The target is the tRNA pseudouridine(13) synthase TruD from Gammaproteobacteria.

Target sequence: KAKPEHFKVVEELGYDFSGSGEQVMIRIRKTGENTSFVANELAKACGVKSKDVSWAGLKDRHAVTEHWLSVHMPQGKFPNLSLFLAQYPSIEVLAMQRHNKKLRPGDLRGNRFEVVLSEVTDVDDVLRRLAVVAQQGVPNY

Starting nanobody, numbered sequentially along the chain: QVQLVESGGALVQPGGSLRLSCAASGFTVSSYFIRWYRQAPGKEREWVAGMTQDGSFISYEDSVKGRFTISRDDARNTVYLQMNSLKPEDTAVYYCNVWILRLYWGQGTQVTVSS

Structure prediction before any mutation:
């Protein structure tokens, strides 16, 4: 009924990255994809093991989600993601930055939610979903 | 204050060339992953090209590969998109963007490819 593009989850970490270090922080936007699946495929694309890819929180695969993954890559160059992105058109890379610490569960300040209202047939349900989503955005400093 | 200003858009004939500029202020272009997007009338904004800080990863959307080249001038704090062999389907408003705690977009520059 509702399409993933009608509900967007935007992770906010609440801090900037150091610009250096062994972690490559990759900001992705994905539609209809499971976070651990994307992380495993990203590990393959970067030539690292799945354990070398981390995230701060899981995101609902039934939404458009924007969030960070950290990839342990001490080599100093950014990964070439051309084939990965060609293989997964539902995934977009928004940013890549170096950082000195990997992501750990709970490392986010919270989530921001955006709803695209198109052909809405139940306004009350949309409002209830927005209220639930707003409760999930607890700051994490 | 982070700001991006695109320029260089024009009306050109098919087969022509243009170079777009994305002048940045409030941050250093060599410290961030910079991307070009475009939006044709009635369509969603689509990714065109991207360039990492060290230039080790440069990527292009399939329909522009071999025709467009992203580059950077650190002394001018400006990112470029060289567009060759332009086609009518390249008609769009072109934007650059950067992520610094959130996405920042320029206002865009109009490219029109028409006979």

All structures and binding effects described here are computed, and none has been measured.

Is L103E likely to harm binding? No, it is predicted to help. In the binder's CDR3, Leu103 only grazes the target's Arg29, whereas Glu103 forms a salt bridge with it. The new charge also lies near the target's Glu66, and the binder's Arg35 loses its salt bridge to the target's Glu92, but pairing with Arg29 seems to outweigh both costs. This candidate becomes the best design so far.

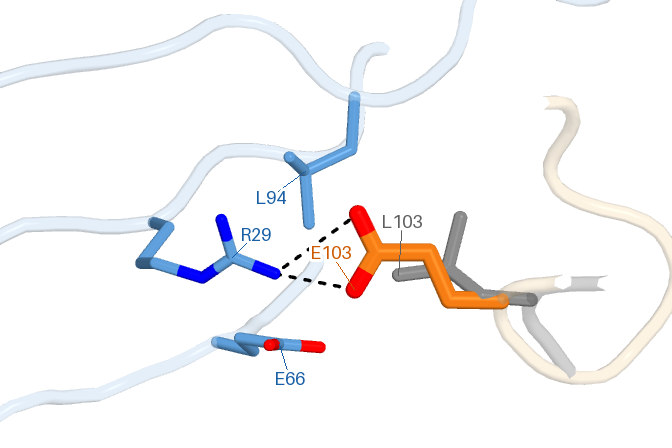
L103E is shown with the target's Arg29, Glu66 and Leu94, with the old side chain in gray, the new one in orange and target residues in blue. Each close-up shows one of several predicted models, with close polar atoms joined by dashes; the discussion ignores those that don't recur across predictions.

Is it correct to say that the S56T variant outperforms the best design so far? No, their predicted binding is about level. Ser56, in CDR2, rests against the target's Lys77 and hydrogen-bonds to the backbone of its Phe78. Threonine keeps the Lys77 contact and gives up the bond at little apparent cost. Serine stays.

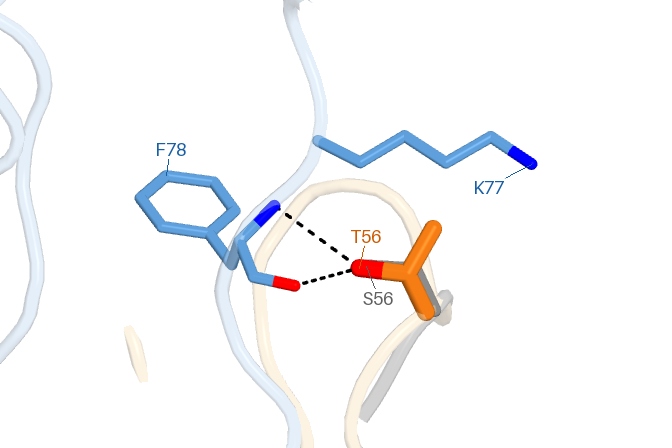
S56T is shown with the target's Lys77 and Phe78.

If we introduce D54H+F57A, should we expect the binder to improve? No, expect a steep decline. In CDR2, Asp54 lies against the target's Phe78, while Phe57 covers the target's Asn80, Leu81, Ser82 and Met96. The variant has no reliably predicted pose. Removing a large ring and replacing a small acid could each be damaging, and this candidate cannot separate the two. Neither is kept.

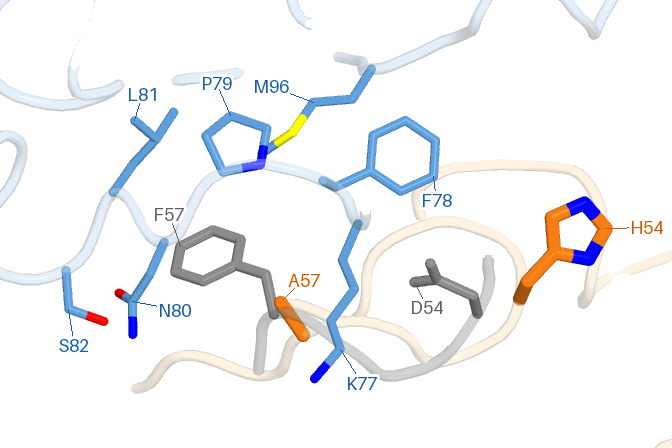
D54H+F57A is overlaid on the earlier design's pose, with target residues including Phe78, Asn80, Leu81, Ser82 and Met96.

Is F33Y+S56N likely to hurt binding? No, the pair is predicted to be beneficial. In CDR1, Tyr33 keeps phenylalanine's contacts with the target's Val93, Leu94 and Ala95, though not with Met96. Asn56 preserves both of serine's interactions and adds a hydrogen bond from its backbone to the target's Asn80. Nearby, the binder's Asp54 gains a hydrogen bond to the Phe78 backbone, and its Phe57 reaches the target's Leu85. CDR2 appears better seated, although neither substitution can be credited alone. Both are carried forward.

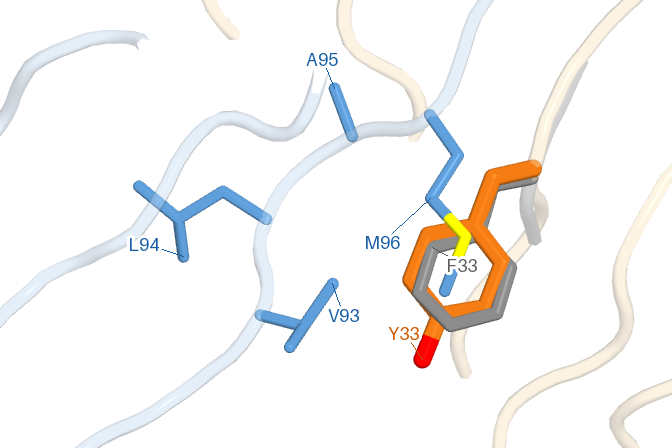
F33Y is shown with the target's Val93, Leu94, Ala95 and Met96.

Would it be fair to say that the D54E variant beats the best design so far? No, it is predicted to bind far less well. Like aspartate, Glu54 touches the target's Phe78 and bonds to its backbone. It even adds contact with the target's Lys77 and a salt bridge to its Arg98. These contacts do not explain the drop, though the longer side chain may sit awkwardly in the loop. Asp54 stays.

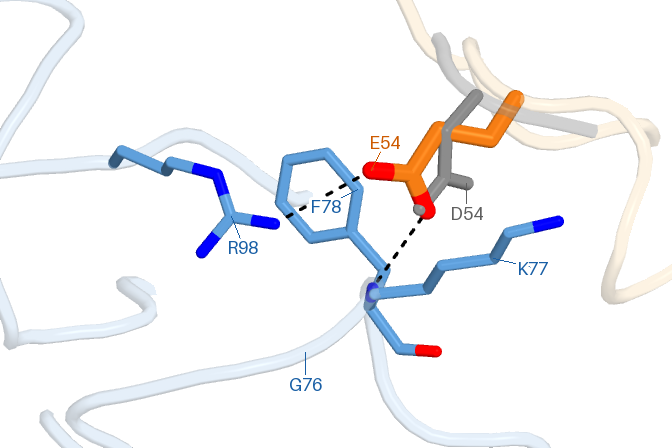
D54E is shown with the target's Gly76, Lys77, Phe78 and Arg98.

Should we expect an improvement from D54G? No, expect a large decline, with no dependable pose for the complex. Glycine removes the side chain that lay against the target's Phe78 and makes the backbone more flexible, which may unsettle CDR2. The substitution is dropped.

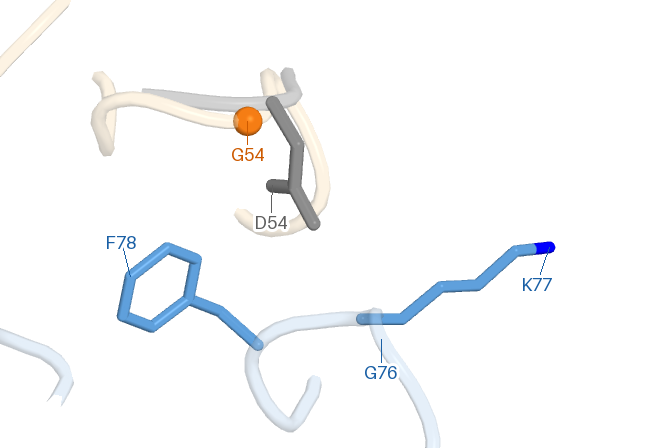
D54G is overlaid on the earlier design's pose, with the target's Gly76, Lys77 and Phe78.

Is Y33R+F57L likely to be harmful? Yes, the predicted harm is severe, and the binder can no longer be placed with confidence. Two aromatic rings go at once: Tyr33 from the target's strand at Val93 to Ala95, and Phe57 from the patch around its Leu81 and Leu85. A flexible, charged arginine and a smaller leucine may cover these surfaces poorly, but their separate effects are unknown. Both rings stay.

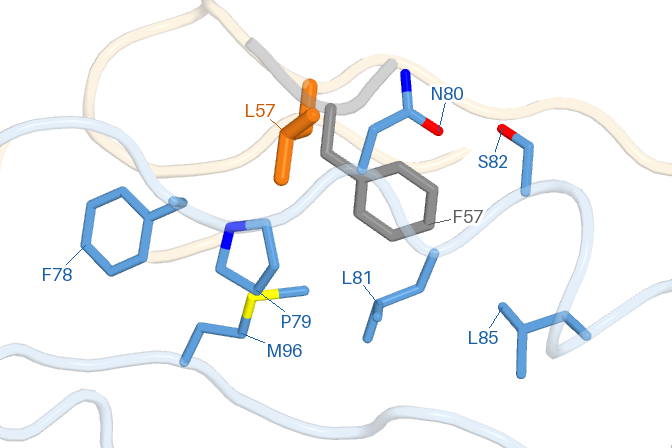
F57L is overlaid on the earlier design's pose, with target residues including Asn80, Leu81, Ser82, Leu85 and Met96.

Is it correct that the T52I variant outperforms the best design so far? No, it falls far behind in predicted binding. Ile52, in CDR2, touches the target's Phe78 and Met96 just as threonine does. The binder's Gln53 loses its hydrogen bond to the Met96 backbone, while the backbones of its Trp99 and Ile100 gain bonds to the target's Gln97. Perhaps the extra bulk, or the missing hydroxyl, shifts how the loops sit. Thr52 is retained.

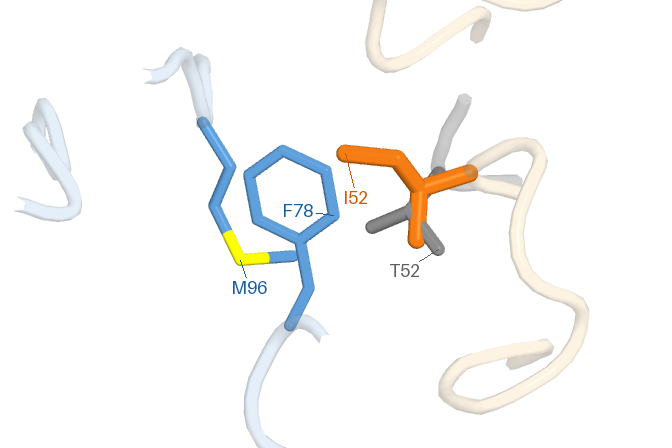
T52I is shown with the target's Phe78 and Met96.

If we introduce F57W, should the binder improve? Yes, an improvement is expected. Trp57 keeps phenylalanine's contacts with the target's Asn80, Leu81, Ser82, Leu85 and Met96, extends to Val93, and hydrogen-bonds to Asn80 and Ser82. A larger ring with a polar NH seems well suited to this mix of greasy and polar residues. The binder's Arg35 also regains its salt bridge to the target's Glu92, although Thr52 loses touch with Met96 and Asn56 loses its bond to Asn80. This candidate is now the best design so far.

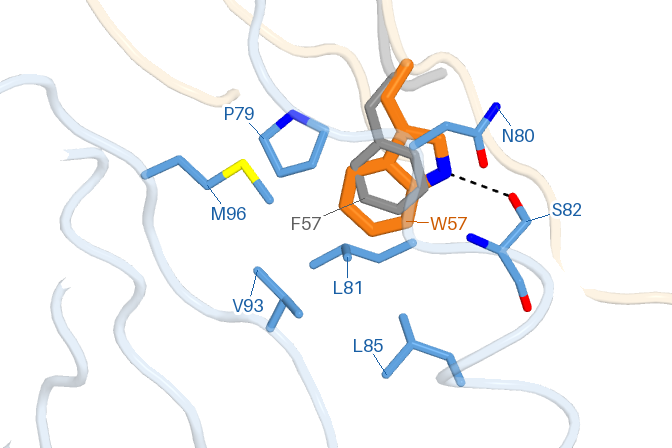
F57W is shown with target residues including Asn80, Leu81, Ser82, Leu85, Val93 and Met96.

Is I58T likely to damage binding? Yes, it is predicted to do so heavily. Neither isoleucine nor threonine at this CDR2 position makes lasting contact with the target. Yet the binder's Arg35 loses its salt bridge to the target's Glu92, its Tyr37 stops nestling against that residue, and its Trp57 loses contact with the target's Val93. Ile58 may therefore support the binding surface from within the nanobody, and it stays.

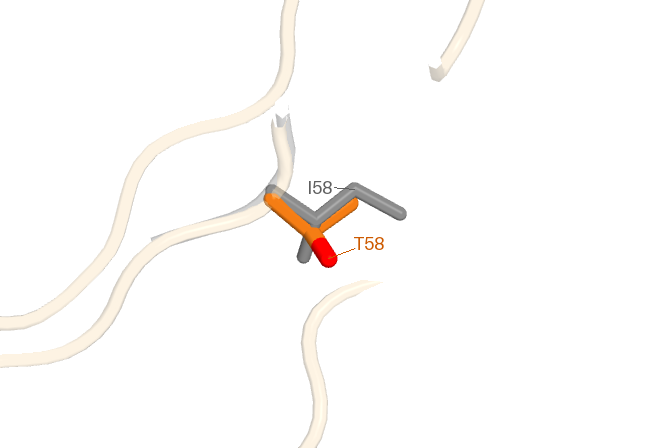
I58T is shown with no target residue near enough to be drawn.

Can we say that the D54N variant does better than the best design so far? No, it does much worse in the prediction. Asparagine is nearly the same shape as aspartate but uncharged. It only brushes the target's Gly76, Lys77 and Phe78, without the bond to the Phe78 backbone, and the binder's Trp57 again loses Val93. Since glutamate also fares poorly, the position seems to need both the charge and the short reach. Asp54 remains.

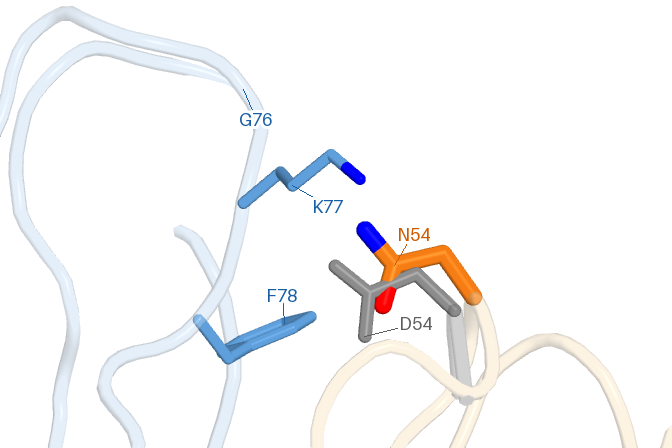
D54N is shown with the target's Gly76, Lys77 and Phe78.

Would introducing Y33R+E103D be expected to improve the binder? No, expect a sharp fall, with no trustworthy pose. Arginine replaces the ring lying on the target's Val93, Leu94 and Ala95, and aspartate shortens the acid that pairs with the target's Arg29. Both candidates containing Arg33 fare badly, which casts suspicion on it, but each has a second substitution that could be responsible. Neither change is adopted.

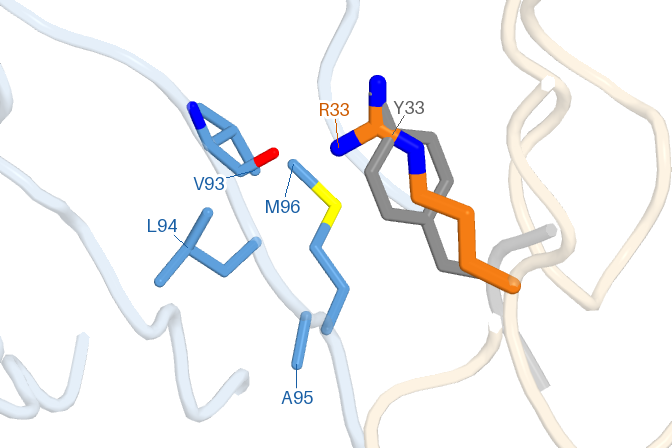
Y33R is overlaid on the earlier design's pose, with the target's Val93, Leu94, Ala95 and Met96.

Is N56V likely to be detrimental? Yes, it is predicted to weaken binding. Val56 still rests on the target's Lys77, but the hydrogen bond to the Phe78 backbone is gone. Threonine lost that bond in an earlier background without a clear penalty, so valine's lack of any polar group may also matter. Asn56 is kept.

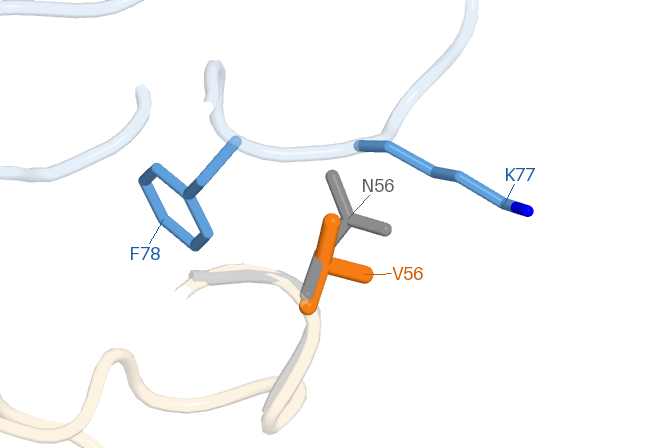
N56V is shown with the target's Lys77 and Phe78.

Is it accurate to say that the Y33I variant outperforms the best design so far? No, its predicted binding is far poorer, and its pose is uncertain. Isoleucine is hydrophobic, but its branched shape probably cannot replace a flat ring across the target's Val93, Leu94 and Ala95. Made alone, this substitution shows that position 33 is sensitive in its own right. Tyr33 stays.

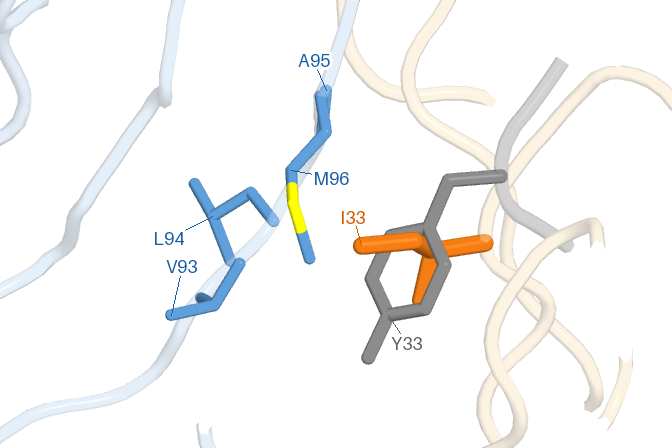
Y33I is shown with the target's Val93, Leu94, Ala95 and Met96.

If we introduce D54Q, should we expect a gain? No, expect a large loss. Gln54 hydrogen-bonds to the backbone of the target's Gly76 and gives up aspartate's hold on Phe78, while the binder's Trp57 loses contact with the target's Val93. Being both longer and neutral, glutamine fits the inference that this spot needs a short acid. It is not kept.

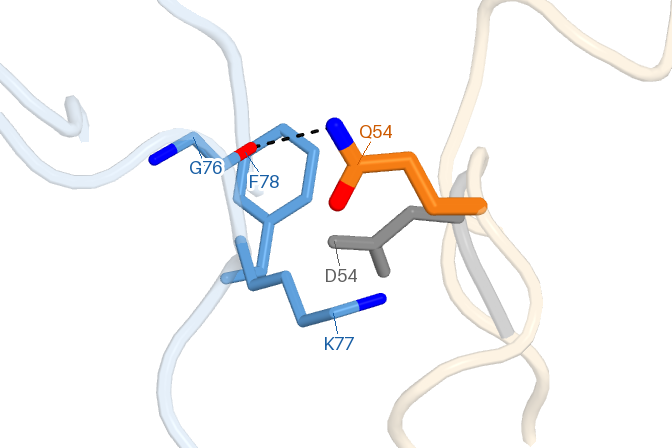
D54Q is shown with the target's Gly76, Lys77 and Phe78.

The best design overall carries F33Y+S56N+F57W+L103E. It is predicted to bind far better than the starting nanobody, and its interface is modelled with confidence.

Final sequence: QVQLVESGGALVQPGGSLRLSCAASGFTVSSYYIRWYRQAPGKEREWVAGMTQDGNWISYEDSVKGRFTISRDDARNTVYLQMNSLKPEDTAVYYCNVWILREYWGQGTQVTVSS

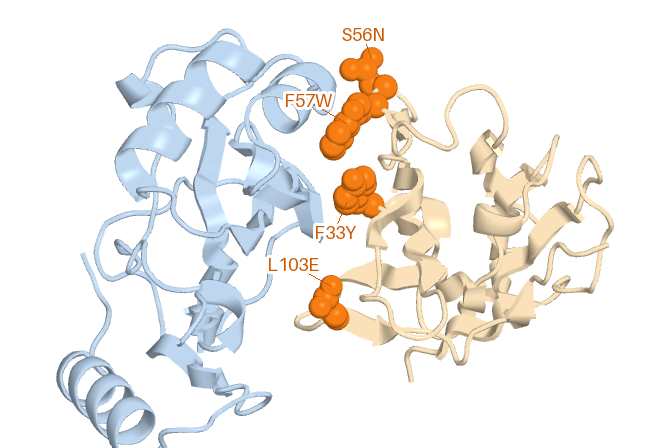
The final complex is shown with the target in pale blue, the binder in pale orange and the side chains that differ from the start as orange spheres.

Against this target, the predictions favor two aromatic side chains on the binder: tyrosine or phenylalanine at 33, lying along the target's Val93 to Ala95, and tryptophan at 57, spanning the patch around its Asn80, Leu81, Ser82 and Leu85. Beside the target's Lys77 and Phe78, they favor threonine at 52, aspartate at 54 and a small polar residue such as asparagine at 56. Glutamate at 103 suits the target's Arg29.

Several binder residues that were never varied complete the modelled interface: Arg35 and Tyr37 on the target's Glu92, Gln53 on Phe78 and Met96, Tyr32 on Gln97, Trp99 on Arg27, Trp68 and Ala95, and Leu101 on Asp16. The predictions argue against giving up either ring at 33 or 57, lengthening, neutralizing or removing the acid at 54, and placing purely hydrophobic side chains at 52 or 56. They also favor leaving Ile58 in place, even though it makes no steady contact with the target.